Researcher: The surface our minibinder covers is a strand, nearby helices and a loop of a heterokaryon incompatibility domain-containing protein from Monosporascus.

The target is: MPQGFQHVPLKLDRGIRVLDLLPSRKRGAPLQCKTREVRLGGRKVRYEALSYVWGARTGDCPIVCNDQELLVTPSCRDALIQLRRSFRIRTLWIDAICIDQSDSGAPERNEQVMLMGLIYHNATRVWKIISMLTKAGRSS

The 79-residue starting binder is: QKVKVEPVTDSDAPTEEEIKKTIEKVKKVFPDAKLVNKFFRKDGKGAVVLNFAIKKNGLYSPLNPSDEEAEKLKKLLSQ

Modelled complex:
């Protein structure tokens, strides 16, 4: 049972969390990221959004977020590996990570869901995840 | 089982009829699902989002599909 990851509550009017995905030259390096709160619509707020494709919700792939272990789905992990830059942070918005999914976070989540149209509108770019079959399972 | 990440483009924008069909397909797996947001960008930077959630007592919950529900939904959406 995971015990580590907890979000710091949002405090700003129309605040959202963005995720700074730290760079690595090595594809196999552990994924590391940090979240920060920004005001939606702020002049210097820039991020790219990832359009999440629903899959199994039980995450079993660890990443490091805010120096804590966060479990994500294999699809999310693979997408982050592909989006990670070699030398620069990529700032992302991902609902599975940036919206507090806990029961205690439900009121905050409700407001974030209502803002999602604006969140995607203000993104500089949106990415989609496409599921690909590996070759006949035999390459696993 | 591997995924590929690609930018969303204008060609990804669904028509209103496609949105209706998608809602019907999602409701086949999750009868209580509601479309809570849609967003489309036609400026060449593409943003195609249809967000579904379960609403109970004024609060939204994610669909949180099982592996079987996810596979069923995937098949329906590919039709």
């Amino acid at each position: 049972m995971p015990q580590g990851f907890q979000h710091v509550p949002l405090k700003l009017d129309r605040g959202i969390r963005v995720l700074d995905l730290l760079p690595s030259r090595k594809r196999g390096a552990p994924l590391q990221c940090k979240t920060r709160e920004v005001r939606l619509g702020g002049r210097k707020v820039r991020y790219e959004a990832l359009s999440y494709v629903w899959g199994a919700r039980t995450g079993d792939c660890p990443i490091v977020c805010n120096d804590q272990e966060l479990l994500v789905t294999p699809s999310c992990r693979d997408a982050l590996i592909q989006l990670r830059r070699s030398f620069r942070i990529r700032t992302l918005w991902i609902d599975a990570i940036c919206i507090d999914q806990s029961d205690s976070g439900a009121p905050e989540r409700n407001e974030q869901v209502m803002l999602m149209g604006l969140i995607y509108h203000n993104a500089t770019r949106v990415w989609k995840i496409i599921s690909m079959l590996t070759k006949a399972g035999r390459s696993s | 089982q591997k995924v590929k990440v690609e930018p969303v483009t204008d060609s990804d924008a669904p028509t209103e009829e496609e949105i209706k069909k998608t809602i019907e397909k999602v409701k086949k797996v999750f009868p209580d699902a509601k479309l809570v947001n849609k967003f489309f960008r036609k400026d060449g930077k593409g943003a195609v989002v249809l967000n579904f959630a379960i609403k109970k007592n004024g609060l939204y919950s994610p669909l949180n599909p099982s592996d079987e529900e996810a596979e069923k939904l995937k098949k329906l959406l590919s039709q």

How do they meet?

Modeller: The binder's first strand pairs with the target's backbone from Val126 to Met132, while its other strands cover the helical face around target Val113, Met116 and Tyr120. Every structure and outcome here is computed, and none is measured.

Researcher: Take Pro7Ile, Lys45Tyr and Val49Asp. Binder Pro7 rests on target Trp127 and Val49 on target Tyr120, while Lys45 has no steady partner.

Modeller: Predicted affinity decreases, and no reliable pose emerges. Placing a charge against an aromatic ring may be costly, but the substitutions cannot be separated.

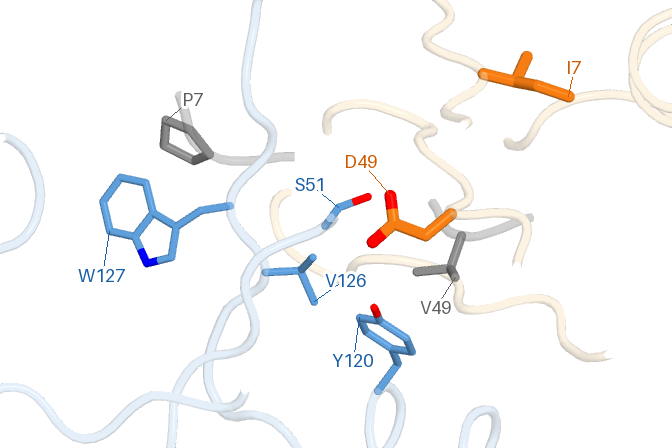
Pro7Ile and Val49Asp overlaid on the earlier pose near target Tyr120 and Trp127, with old side chains gray, new ones orange and target residues blue. Dashes in these pictures mark polar contacts in a single prediction; some don't hold up in repeat predictions, and the text doesn't count them.

Researcher: What about Lys2Glu, Pro7Leu and Pro65Asn? Lys2 shares a backbone hydrogen bond with target Met132, Pro7 touches target Trp127, and Pro65 meets target Trp54 and Arg57.

Modeller: They are predicted to impair binding. The binder's placement becomes uncertain, perhaps because replacing two prolines loosens contacting segments.

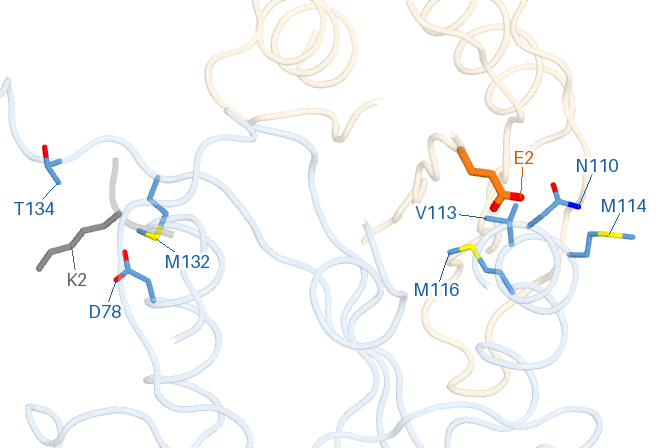
Lys2Glu overlaid on the earlier pose, with target Asp78, Met132 and Thr134.

Researcher: And Lys4Tyr with Tyr60Val? Lys4 pairs with target Ile130 and touches target Met132; Tyr60 contacts target Asn110 and Val113.

Modeller: The predicted effect is negative. Without a dependable pose, the cause stays unclear.

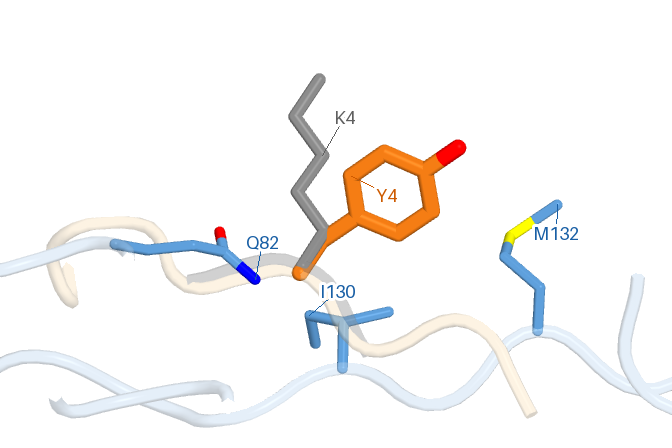
Lys4Tyr with target Gln82, Ile130 and Met132.

Researcher: Val5 nestles among target Ala79, Gln82, Leu83 and Trp127. What does Val5Gly do?

Modeller: It is expected to reduce affinity, and the complex has no convincing arrangement. Glycine probably empties a largely hydrophobic pocket and makes the strand floppier.

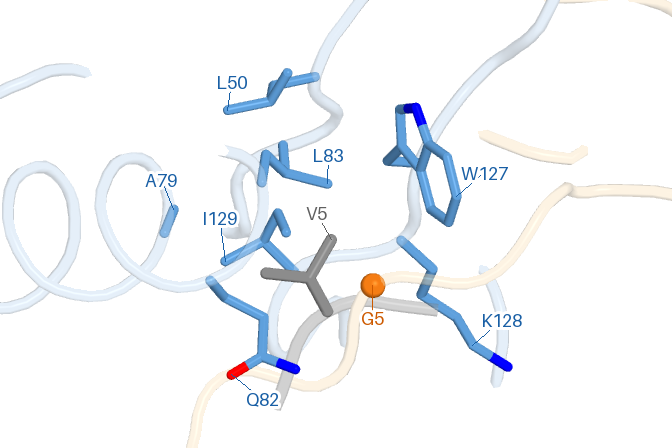
Val5Gly with target Ala79, Gln82, Leu83 and Trp127.

Researcher: How about Pro7Leu with Val8Gln? Both original residues touch target Trp127, and Val8 also meets target Val126 and Lys128.

Modeller: The pair is predicted to diminish binding, leaving no trustworthy pose. Each variant replacing Pro7 fares worse, suggesting its ring matters, though it never changes alone.

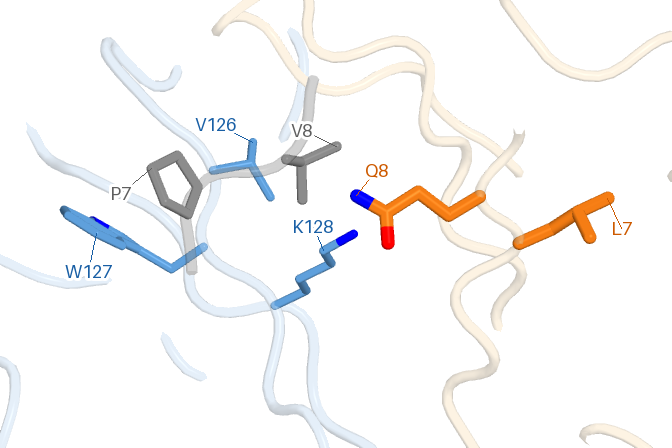
Val8Gln and Pro7Leu overlaid on the earlier pose beside target Val126, Trp127 and Lys128.

Researcher: Asn37, in the binder's second strand, touches target Met116 and hydrogen-bonds to target Gly117's backbone. What of Asn37Leu?

Modeller: Predicted affinity is about unchanged, so the starting design stays. Leucine lies against target Met116 and Tyr120, and hydrogen bonds gained elsewhere may offset the lost one.

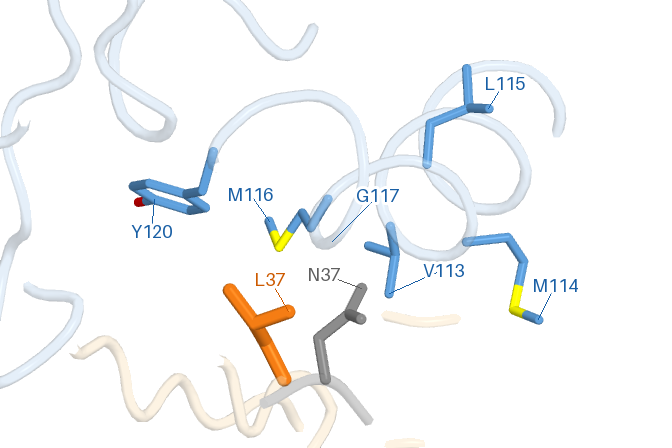
Asn37Leu with target Met116, Gly117 and Tyr120.

Researcher: And Val8Glu with Lys74Ala? Val8 lies along target Val126 to Lys128, and Lys74, in the binder's second helix, grazes target Ser131.

Modeller: The predicted effect is neutral, and neither is kept. Glu8 loses target Trp127 but retains its backbone bond to target Val126, which may matter more. Ala74 touches target Trp54.

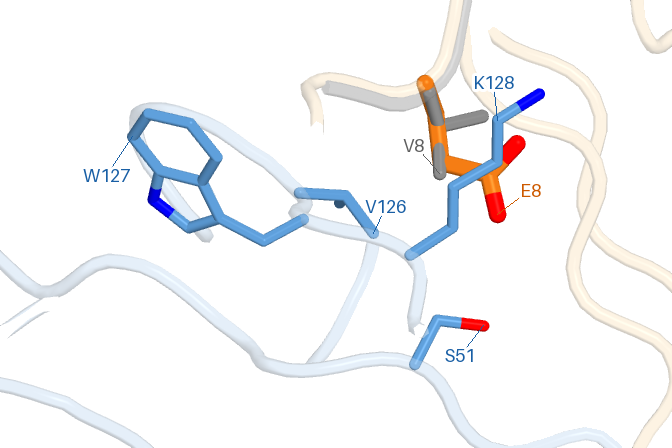
Val8Glu with target Val126, Trp127 and Lys128.

Researcher: Pro62, in the binder's fourth strand, only brushes target Arg109. What does Pro62Leu do?

Modeller: Predicted affinity increases, making this the best design so far. Leucine reaches target Arg57, Asp95, Val113 and Met116, probably filling space that proline leaves open.

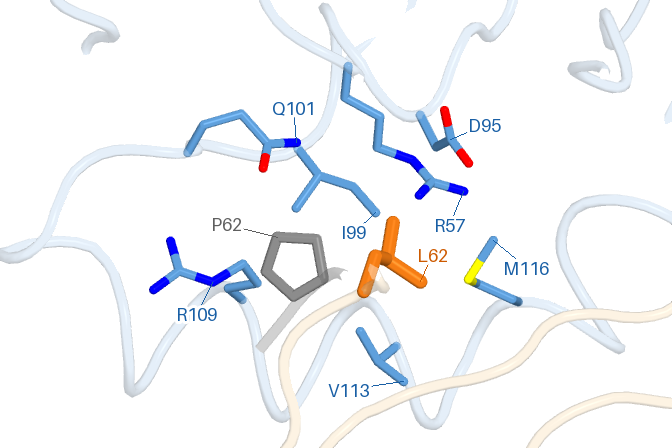
Pro62Leu with target Arg57, Asp95, Val113 and Met116.

Researcher: On that design, consider Glu6Met and Phe39Thr. Glu6 lies against target Lys128 and Ile130, and Phe39 against target Tyr120 and His121.

Modeller: Predicted binding holds about level, so neither is adopted. Those contacts persist, and Thr39 adds a hydrogen bond to target Gly117's backbone, possibly compensating for its smaller size.

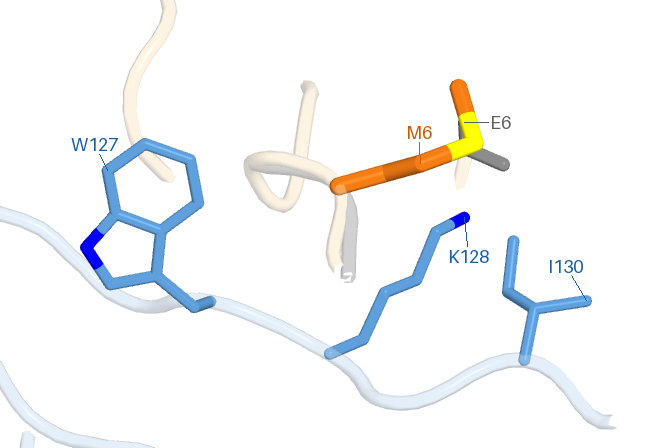
Glu6Met with target Trp127, Lys128 and Ile130.

Researcher: What about Glu6Gln alone, where the binder's backbone pairs with target Lys128?

Modeller: Expected affinity is much the same, and glutamate stays. Glutamine makes the same contacts, suggesting the charge is dispensable.

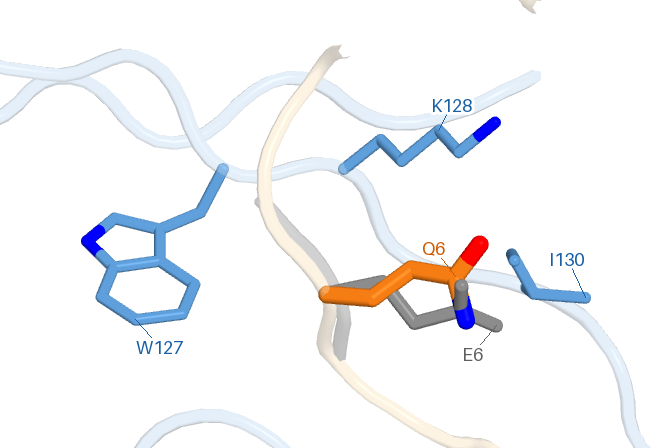
Glu6Gln with target Trp127, Lys128 and Ile130.

Researcher: Consider Lys4Glu, Val5Ala and Asn51Asp. Lys4 touches target Met132, Val5 fills the pocket by target Leu83, and Asn51 meets target Met116.

Modeller: This variant is predicted to impair binding. Glu4 approaches target Asp78 and Asp51 approaches target Asp95, so repulsion may outweigh Asp51's new salt bridge with target Arg57. Ala5 also gives up most of valine's packing.

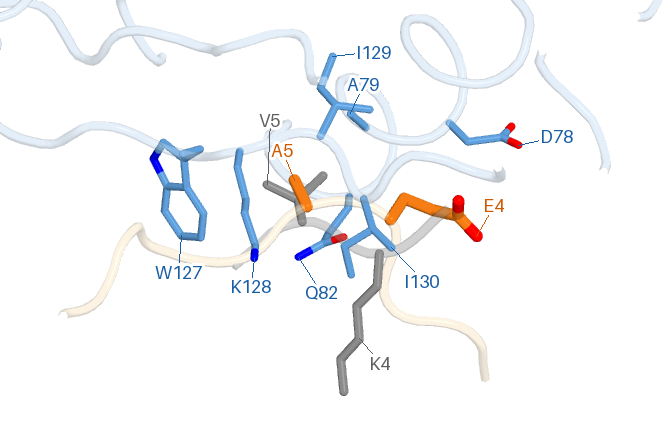
Val5Ala and Lys4Glu with target Asp78, Gln82 and Trp127.

Researcher: And Lys4Leu, Asn37Phe and Arg41Asp? Lys4 rests on target Met132, while Asn37 and Arg41 hydrogen-bond to the target's backbone at Gly117 and Ala123, respectively.

Modeller: Predicted affinity decreases. Phe37 gains target Tyr120, but both hydrogen bonds and the packing of position 4 on Met132 disappear, and any of these losses could contribute.

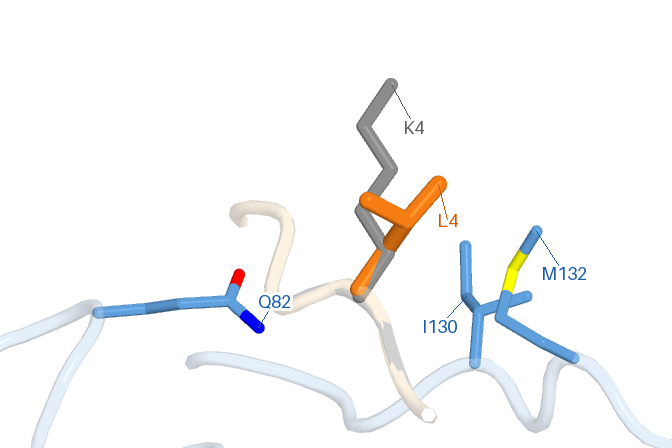
Lys4Leu with target Gln82, Ile130 and Met132.

Researcher: What of Pro14Met, Phe40His and Ser61Thr? The first two sit in loops without steady target contact; Ser61 hydrogen-bonds to target Arg109.

Modeller: They are predicted to boost binding greatly, and all three carry forward. Thr61 keeps that bond, Met14 and His40 still lack steady partners, and binder Phe39 gains target Val126. Threonine may suit the strand, but the contacts do not explain so large a gain.

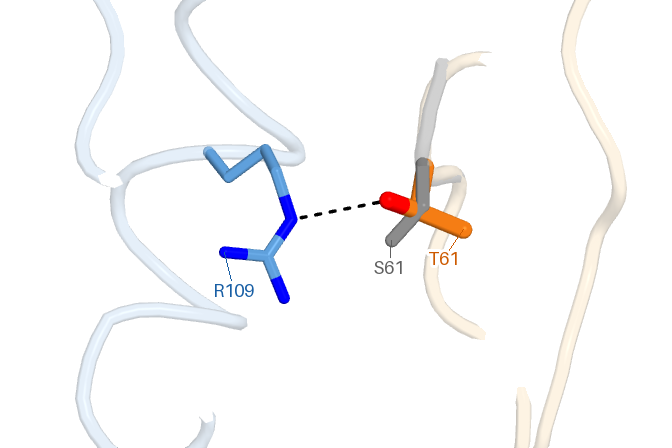
Ser61Thr with target Arg109.

Researcher: How about Val8Thr with Leu63Glu? Val8 pairs with target Val126, and Leu63's backbone bonds to target Arg57.

Modeller: The predicted effect is strongly negative. Thr8 keeps its pairing and adds a hydrogen bond, but Glu63 disengages. Binder Leu59 loses target Ala106 and Asn110, and Asn37 loses its bond to target Gly117. The fourth strand may shift, though neither substitution is isolated.

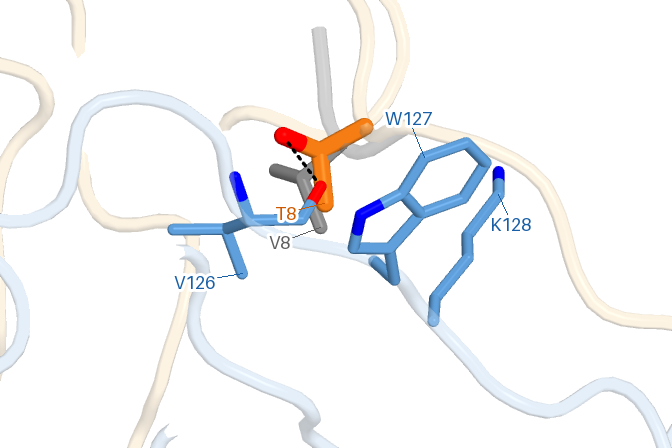
Val8Thr with target Val126, Trp127 and Lys128.

Researcher: And Tyr60Phe with Leu62Tyr? Both current residues touch target Val113, and Leu62 also meets target Arg57, Asp95 and Met116.

Modeller: They are expected to reduce affinity. Tyr62 additionally reaches target Ile99, Gln101 and Arg109, yet binder Phe60 and Val36 lose target Val113. The ring at 62 may crowd its neighbours, or Tyr60's hydroxyl may matter.

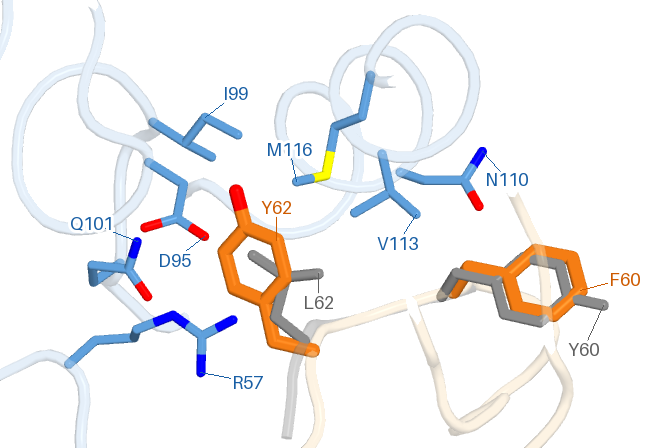
Leu62Tyr and Tyr60Phe with target Ile99, Gln101, Asn110 and Val113.

Researcher: What about Lys28Glu in the binder's first helix and Phe30Met in the following loop? Neither original residue steadily touches the target.

Modeller: Together they are expected to enhance affinity, and both are kept. Neither new residue makes steady contact. Binder Val49 gains target Ser51 and contacts around the fourth strand rearrange, so the effect may be indirect.

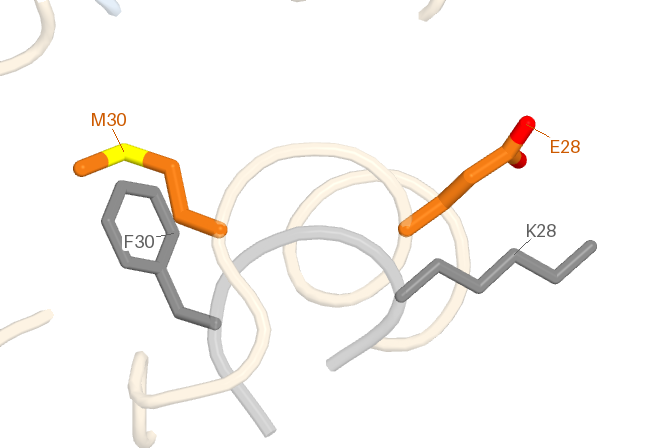
Lys28Glu and Phe30Met, with no target residue near enough to draw.

Researcher: Which design is best overall?

Modeller: The one combining Pro14Met, Lys28Glu, Phe30Met, Phe40His, Ser61Thr and Pro62Leu. Its interface is confidently modelled, and its predicted binding is far better than the start's.

Its sequence is: QKVKVEPVTDSDAMTEEEIKKTIEKVKEVMPDAKLVNKFHRKDGKGAVVLNFAIKKNGLYTLLNPSDEEAEKLKKLLSQ

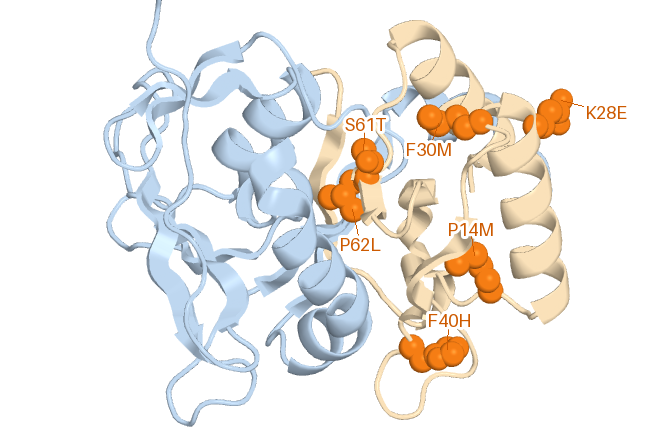
The final complex, with the target pale blue, the binder pale orange and substituted side chains as orange spheres.

Researcher: What does this target want from a binder?

Modeller: The predictions favor a strand paired along target Val126 to Met132, with binder Val5 filling the hydrophobic pocket and probably Pro7 against target Trp127. Binder position 6 accepts glutamate, glutamine or methionine, and position 37 asparagine or leucine.

Across the target's helical face, they favor keeping binder Val49 and Tyr60, although that evidence comes from combined substitutions. The clearest gain is a medium-sized hydrophobic side chain, leucine, at 62, which ends up against target Asp95, Ile99 and Gln101. The other retained substitutions earn credit only as groups.

The predictions disfavor shrinking Val5 and, more tentatively, replacing Lys4, putting tyrosine at 62, or placing acidic side chains at binder positions 41, 49, 51 and 63.